# A nanobody against phosphopantetheine adenylyltransferase, mutant by mutant

The target was bacterial phosphopantetheine adenylyltransferase, an enzyme of coenzyme A biosynthesis.

Target sequence: MTRTDHIAICPGSFDPITLGHEDIVRRALSFADQVIVAVAHQSSHRKTGMFSIEERVALIADVFADDPRVEAAQFEGLLVDFARSRGADLVVRGLRGVRDFEYEFQMALMNRELYPGMETVFLAPDAGRSFLSSTLVREIASVGGDVSRFVAEPVLRRIEERRATRST

Starting nanobody sequence: EVQLVESGGGLVKPGGSLRLSCAASGFTISDSILFWFRQAPGKEREFVSAIAPDGTTVYADSVKGRFTISRDNAKNSLYLQMNSLRAEDTAVYYCVTDQREGSDLFEYWGQGTLVTVSS

Here is the predicted structure of the unmutated complex.
């Protein structure tokens, strides 16, 4: 039986990447031969985040340094244009709730309309990480809280370094 | 900051027409997939239409042939022309744009504009 190689994109802002994101990426390797973890951004809209785009890409690369099948990247513009440029045929999204499903479902239908060679795969999060988001991590970190249970060691180290610099 | 402001809603009789507008600020719509969603009283939000930067459009079956989505990149605005309105089109209409966070699936929604179709 001959299997076509699959390249999957896991898009997001990843500010920062969480253990929930990591779980989704590693589970995507069960059906994709390569996974591109792609930081999405728009040059026409500048948001102040915890980490720069370059820092987010570097953190992702550090988190997945143990697996050469995973690549960190960034892109602007439409996801489908990026997917086409990388020869990707899958987009992987994690779902956290019913509200997110309706919007994500319609986005998936539009992306297939624009690029028929691409399919969207939705993965349910691990039960212990269904609440876990970058926003939650940023909120806890902003009040000096402990985020060690929510992020991988390279990410935790960078958050602690940033906190030490801002407080002396 | 990203803002979407809808306008053009109102009371109209069945068979009538309205044109909704959505003014965007804090980003350039030319690079975005833009959506109209609606929510009738006591019901879940439902998809109405979408438009991509290359002009590709998609419509819910319930509105095909009656509604036309368009965009004006120079005015940074999205539009929905609604013709042959029916009572079941009564809803709050929302302009929506995509978001760029991975498993943190945040989209930007306007406050909505009310359309009432009633005799």
């Amino acid at each position: 039986m001959t299997r076509t190689d699959h390249i999957a994109i896991c898009p997001g802002s990843f500010d920062p990447i969480t253990l929930g994101h990591e779980d989704i990426v590693r589970r995507a390797l069960s059906f994709a031969d390569q996974v591109i973890v792609a930081v999405a951004h728009q040059s026409s809209h500048r948001k102040t985040g915890m980490f720069s785009i370059e820092e987010r890409v570097a953190l992702i690369a550090d988190v997945f340094a143990d697996d050469p099948r995973v690549e960190a990247a960034q892109f602007e513009g439409l996801l489908v244009d990026f997917a086409r440029s990388r020869g990707a045929d899958l987009v992987v999204r994690g779902l956290r709730g019913v509200r997110d499903f309706e919007y994500e479902f319609q986005m998936a239908l539009m992306n297939r309309e624009l690029y028929p060679g691409m399919e969207t795969v939705f993965l349910a999060p691990d039960a212990g990480r269904s609440f876990l988001s970058s926003t939650l991590v940023r909120e806890i970190a902003s009040v000096g809280g402990d985020v060690s249970r929510f992020v991988a060691e390279p990410v935790l180290r960078r958050i602690e370094e940033r906190r030490a610099t801002r407080s002396t | 900051e990203v803002q979407l402001v809808e306008s053009g809603g109102g009371l109209v009789k069945p068979g009538g027409s309205l044109r909704l507008s959505c003014a965007a600020s804090g980003f350039t719509i030319s690079d975005s997939i833009l959506f109209w969603f609606r929510q009738a009283p006591g019901k879940e939000r439902e998809f109405v239409s979408a438009i991509a930067p290359d002009g590709t459009t998609v419509y819910a079956d319930s509105v095909k042939g009656r509604f036309t989505i368009s965009r004006d990149n120079a005015k940074n605005s999205l539009y929905l022309q609604m013709n042959s309105l029916r009572a079941e089109d009564t809803a709050v209409y929302y302009c929506v744009t995509d978001q760029r966070e991975g498993s943190d699936l945040f989209e930007y929604w306007g406050q909505g504009t009310l359309v009432t179709v009633s005799s």

Residues are numbered sequentially along each chain, without an antibody numbering scheme. All structures and outcomes here were computed, and none was measured at the bench.

The site centred on a largely hydrophobic helical surface formed by target Y103, Q106, M107, M110 and L114, with L78 on a neighbouring loop. The nanobody covered it with framework residues and its three binding loops, CDR1, CDR2 and CDR3. CDR3 also extended toward more polar ground around target S134. Each mutant was made from the best design so far, called the baseline, and compared with it.

## 1. D98L

Where D98L was made, predicted affinity fell sharply. In CDR3, D98 had rested against target M107 and hydrogen-bonded through the backbone to target Y103. Leucine might seem a natural partner for methionine, but the mutant could not be placed reliably on the target. Aspartate may have helped shape the loop, and it was kept.

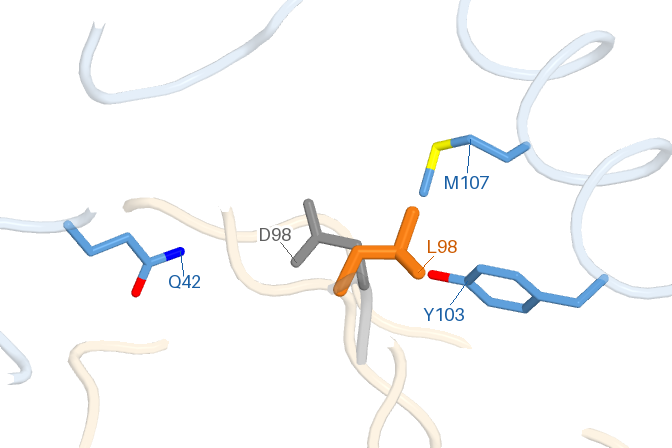
D98L laid onto the earlier design's pose, with the old side chain in gray, the new one in orange and target Q42, Y103 and M107 in blue. The close-ups each come from a single predicted structure, whose polar contacts are dashed; the text follows the consensus of the predictions, so the two can differ.

## 2. F106V

With F106V, the binder was predicted to underperform the baseline by a wide margin. F106 in CDR3 had only grazed target R96 and T135, yet valine left no dependable model of the complex. Such light contacts do not explain the loss, though the ring may have braced CDR3 itself.

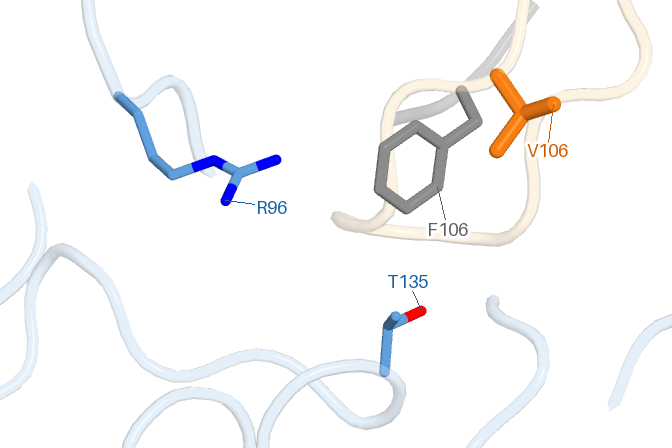
F106V beside target R96 and T135.

## 3. A52M

A52M rendered the binder far less potent in predicted binding. The methyl group of A52, in CDR2, had sat against target L114, whereas with methionine the binding mode was uncertain. A long side chain probably did not fit there, however suitable its hydrophobic character.

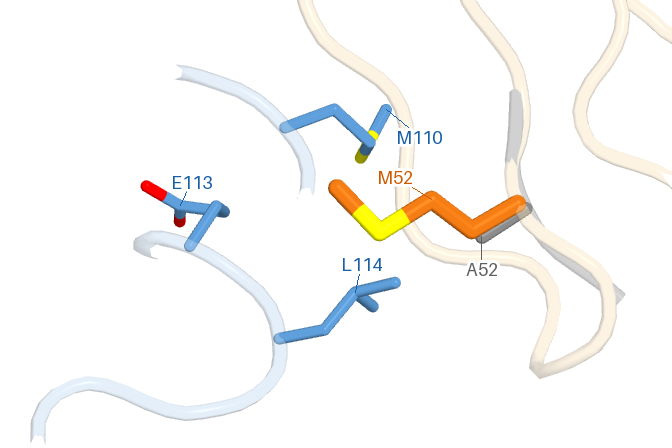
A52M laid onto the earlier pose, with target M110, E113 and L114.

## 4. F35I

Computed affinity dropped steeply with F35I. In CDR1, F35 had lain against target Y103, Q106 and M107, in the middle of the site. No trustworthy complex emerged with isoleucine, suggesting that a branched aliphatic group could not replace the broad, flat ring.

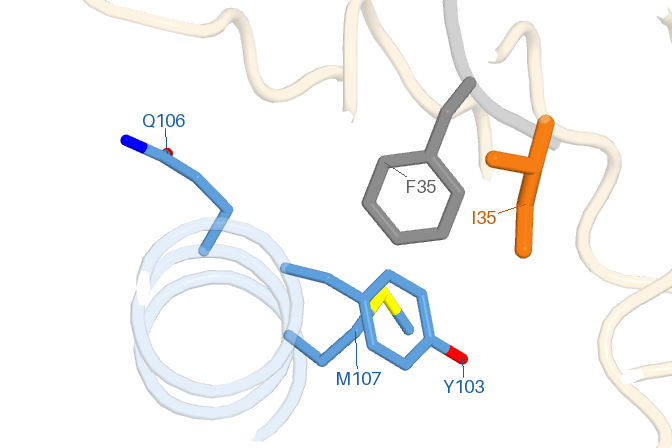
F35I with target Y103, Q106 and M107.

## 5. D104E

On assessment, D104E was predicted to underperform the baseline. D104 in CDR3 had formed a hydrogen bond to target S134, while the mutant's placement was too uncertain to assign contacts. Glutamate keeps the charge, so the cost may have come from holding that charge farther out.

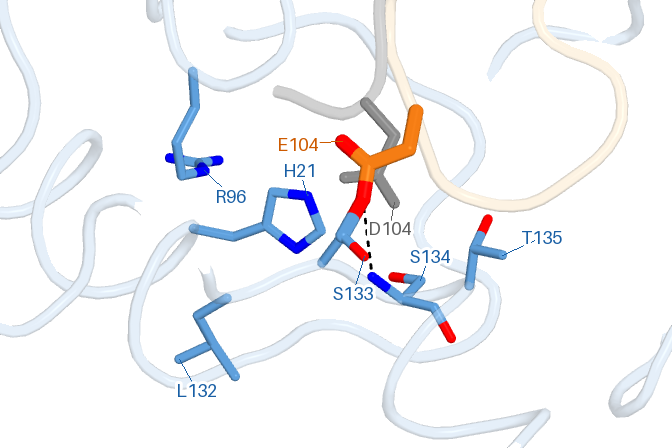
D104E among target H21, R96, L132, S133, S134 and T135.

## 6. F35Q

F35Q made predicted binding far weaker. The binder lost the ring that had covered target Y103, Q106 and M107, and no convincing arrangement replaced the old one. Flexible, polar glutamine was presumably a poor match for the tyrosine and methionine surfaces.

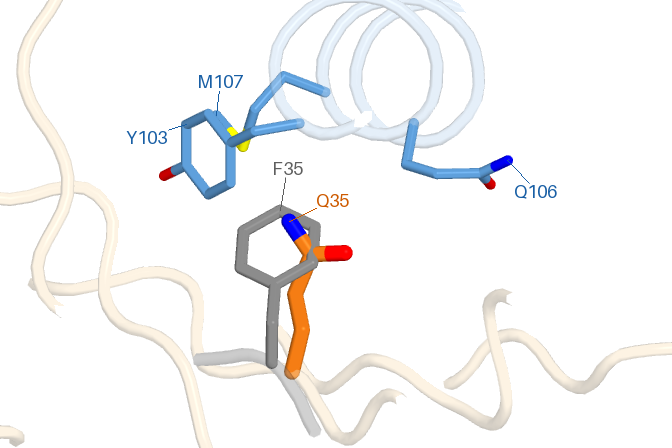
F35Q near target Y103, Q106 and M107.

## 7. F35P

Where F35P was introduced, expected affinity plunged. The binder's aromatic contact with target Y103, Q106 and M107 was again removed, and the complex could not be modelled with confidence. Proline offers less surface and lacks a backbone NH, so it may also have disturbed the local fold.

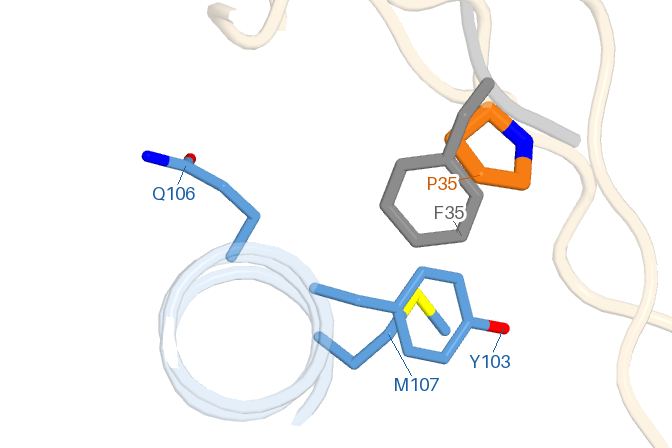
F35P alongside target Y103, Q106 and M107.

## 8. A52D

The A52D mutant fell far short of the baseline in predicted binding. Binder A52 had nestled against target L114, but aspartate gave no reliable placement. Added bulk and a charge beside leucine could both have contributed. The starting design remained the baseline.

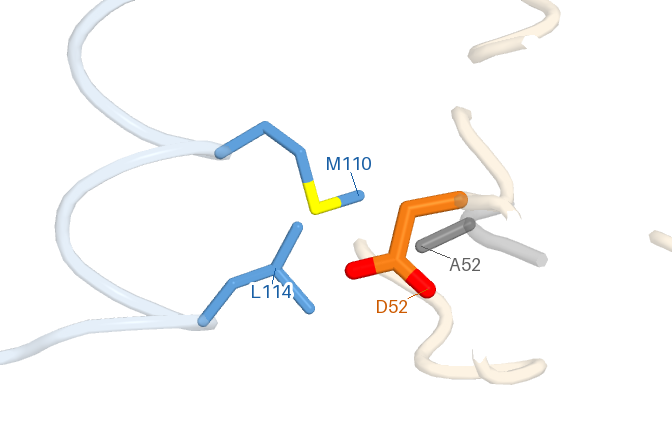
A52D laid onto the earlier pose, with target M110 and L114.

## 9. V58S

V58S rendered the binder more potent in predicted binding and was carried forward. V58 in CDR2 had pressed against target M110, which serine only brushed. Elsewhere, binder R45 came close to the like-charged target R99. Neither change explains a gain, although a smaller, polar side chain may have sat more easily beside the helix.

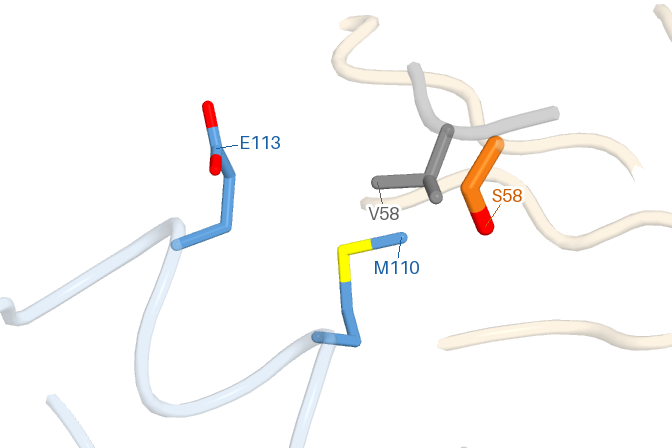
V58S beside target M110 and E113.

## 10. L105D

With L105D, predicted affinity climbed. L105 in CDR3 had leaned on target R93, whereas aspartate formed a hydrogen bond with target H21 and a salt bridge with target R96. A carboxylate probably suited this polar, arginine-bearing region better than a hydrocarbon did. The baseline became V58S/L105D.

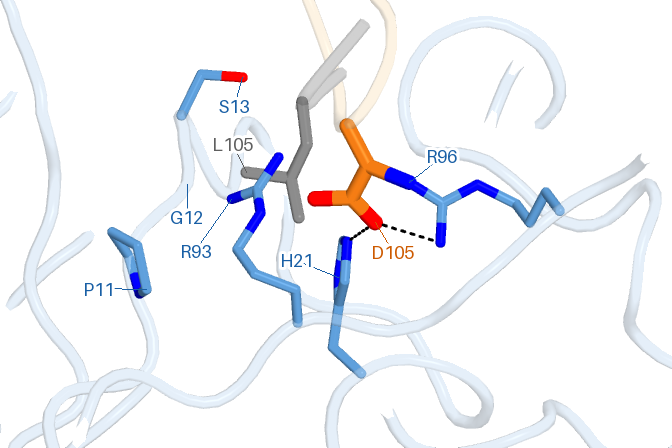
L105D among target P11, G12, S13, H21, R93 and R96.

## 11. A52V

A52V was predicted to underperform the new baseline severely. Binder A52 had fitted against target L114, and even valine left the binding mode unresolved. Since long, charged and branched replacements had all fared poorly, lack of room was the simplest shared explanation.

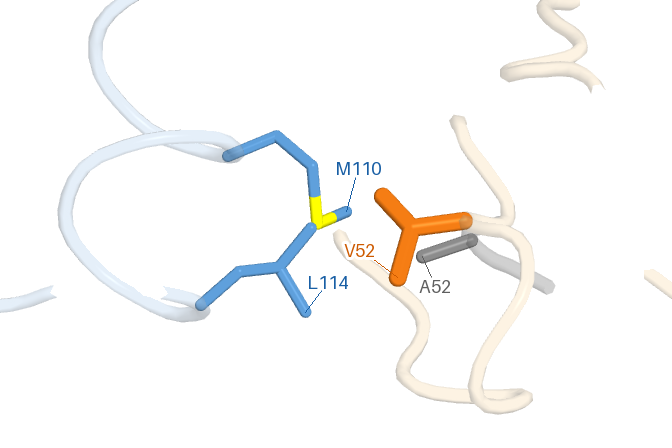
A52V laid onto the earlier pose, with target M110 and L114.

## 12. P53W

P53W left the binder much less potent in modelled binding. P53 in CDR2 had rested on target L78, while the tryptophan mutant could not be positioned with any certainty. The large indole may have crowded the interface, or the loop may have needed proline's rigidity. This mutant could not separate the two effects.

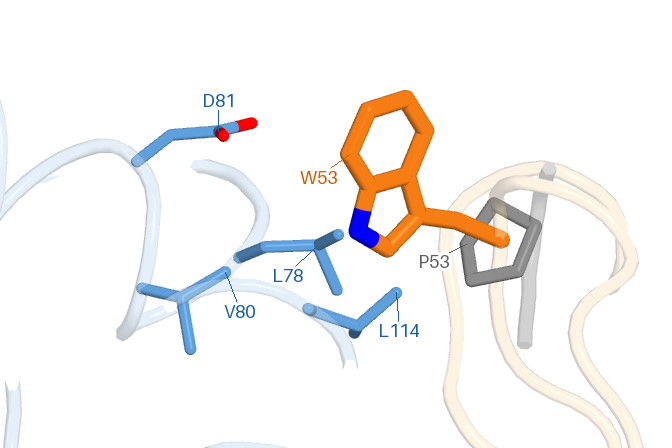
P53W laid onto the earlier pose, with target L78, V80, D81 and L114.

## 13. S103L

Where S103L was made, predicted affinity was roughly preserved. S103 in CDR3 had made only glancing contact with target S13. Leucine settled against target H21, I24 and R93, but the binder shifted and its D104 lost a hydrogen bond to target T135. The gain and loss may have cancelled, and serine stayed in the baseline.

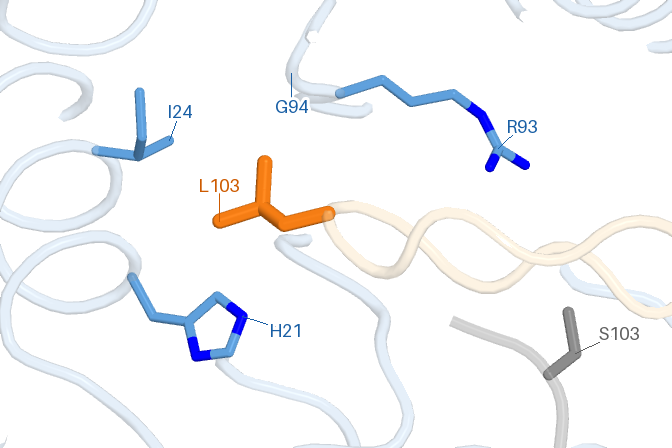
S103L with the old binder laid onto the new pose, showing target H21, I24, R93 and G94.

## 14. F35W

On assessment, F35W trailed far behind the baseline in predicted binding. Tryptophan kept phenylalanine's contacts with target Y103 and M107 but lost the one with Q106. The binder shifted, its I33 parted from target M107, and its D104 exchanged a hydrogen bond to target T135 for one to S13. Aromatic character alone thus seemed insufficient. Together with the isoleucine, glutamine and proline results, this pointed to a need for phenylalanine's particular size and shape.

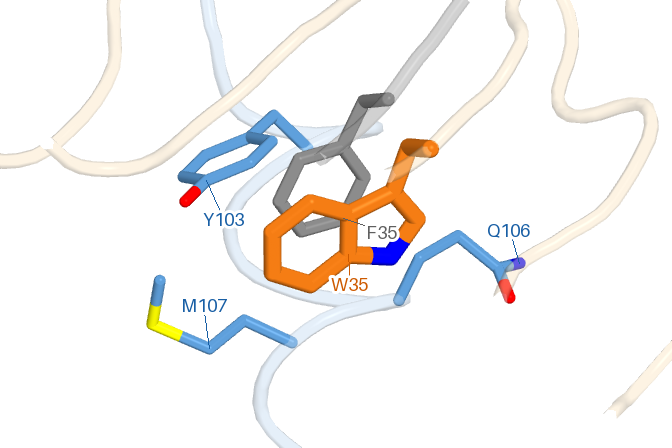
F35W with target Y103, Q106 and M107.

## 15. S58F

S58F rendered predicted binding far weaker. Binder S58 had just reached target M110, and phenylalanine yielded no credible placement. Serine had outranked valine and now far outranked phenylalanine, an order consistent with a position that disfavored bulk, hydrophobicity or both.

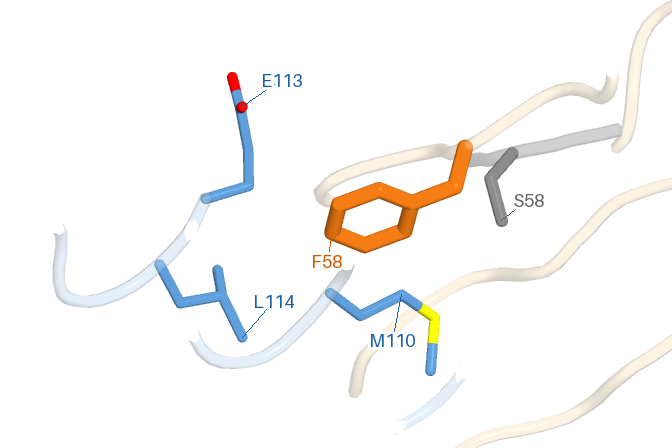
S58F near target M110, E113 and L114.

## 16. T56A

Computed affinity held about steady with T56A. In this baseline, T56 of CDR2 lay against target M110, which alanine scarcely reached. That contact apparently contributed little. With no clear gain, the mutation was not carried forward.

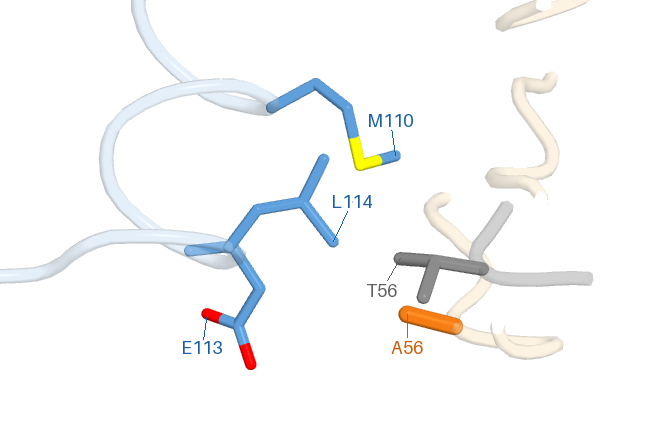
T56A beside target M110, E113 and L114.

## 17. D104H

The D104H mutant was predicted to outperform the baseline and was kept. Binder D104 had sat against target S133 and hydrogen-bonded to S133, T135 and the backbone of S134, whereas histidine merely skimmed target S13.

Its neighbours, however, gained hydrogen bonds. Binder G102 bonded through the backbone to target R56, while binder S103 bonded to target D15 and, through the backbone, to target R138. The benefit plausibly came from a rearrangement of CDR3 that neither aspartate nor glutamate encouraged, although glutamate had been tried on an earlier baseline.

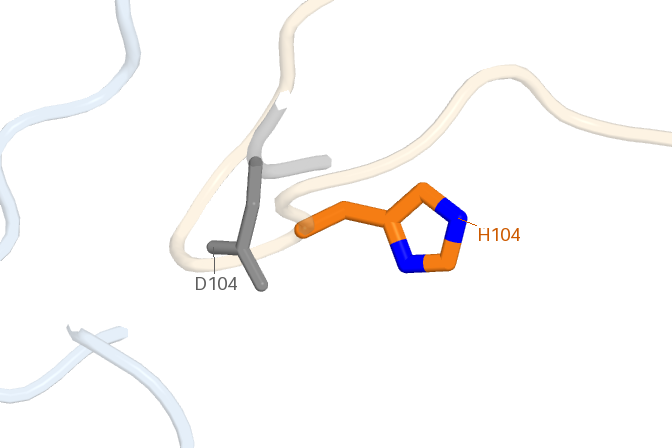
D104H with the old binder laid onto the new pose and no target residue close enough to be drawn.

## The best design and what the target favored

The best design carried V58S/L105D/D104H. It was predicted to bind far better than the start, and its interface was modelled with confidence.

Final sequence: EVQLVESGGGLVKPGGSLRLSCAASGFTISDSILFWFRQAPGKEREFVSAIAPDGTTSYADSVKGRFTISRDNAKNSLYLQMNSLRAEDTAVYYCVTDQREGSHDFEYWGQGTLVTVSS

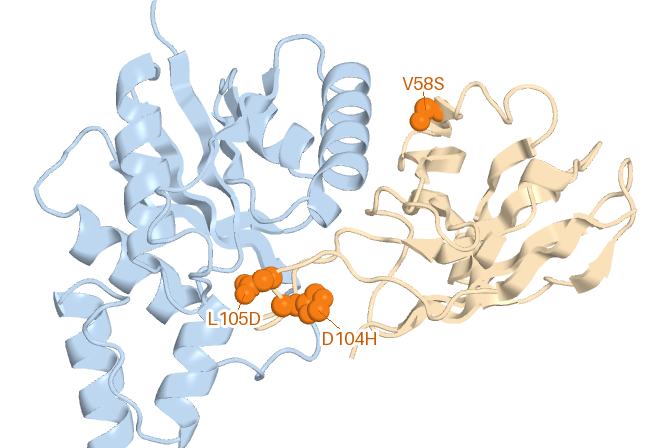
The whole final complex, with the target in pale blue, the binder in pale orange and the side chains of V58S/L105D/D104H as orange spheres.

The predictions favored a closely fitted, mostly hydrophobic core. Binder F35 covered target Y103, Q106 and M107, and phenylalanine far outranked every replacement tried. Tiny A52 suited target L114, and P53 suited target L78. Binder I33, F37, F47 and V96 added to this surface, but were never varied. In CDR3, D98 and F106 were worth keeping, perhaps for loop shape, though each was compared with only one alternative.

Outside the core, the predictions favored polar side chains on the binder: a small serine at 58, histidine over either acid at 104, and aspartate over leucine at 105. In the final model, D105 hydrogen-bonded to target S13 and T135 in place of H21 and R96, so its general fit to a polar region may have mattered more than any one salt bridge. Binder positions 56 and 103 each tolerated a substitution without clear benefit, although S103 was tested before it gained its hydrogen bonds.

The changes to avoid, by these predictions, were added bulk at binder positions 52, 53 and 58, replacement of the phenylalanines at 35 and 106, leucine at 98 and a longer acid at 104. This target appeared to reward precise shape against its helix and hydrogen-bonding groups where CDR3 reached beyond it.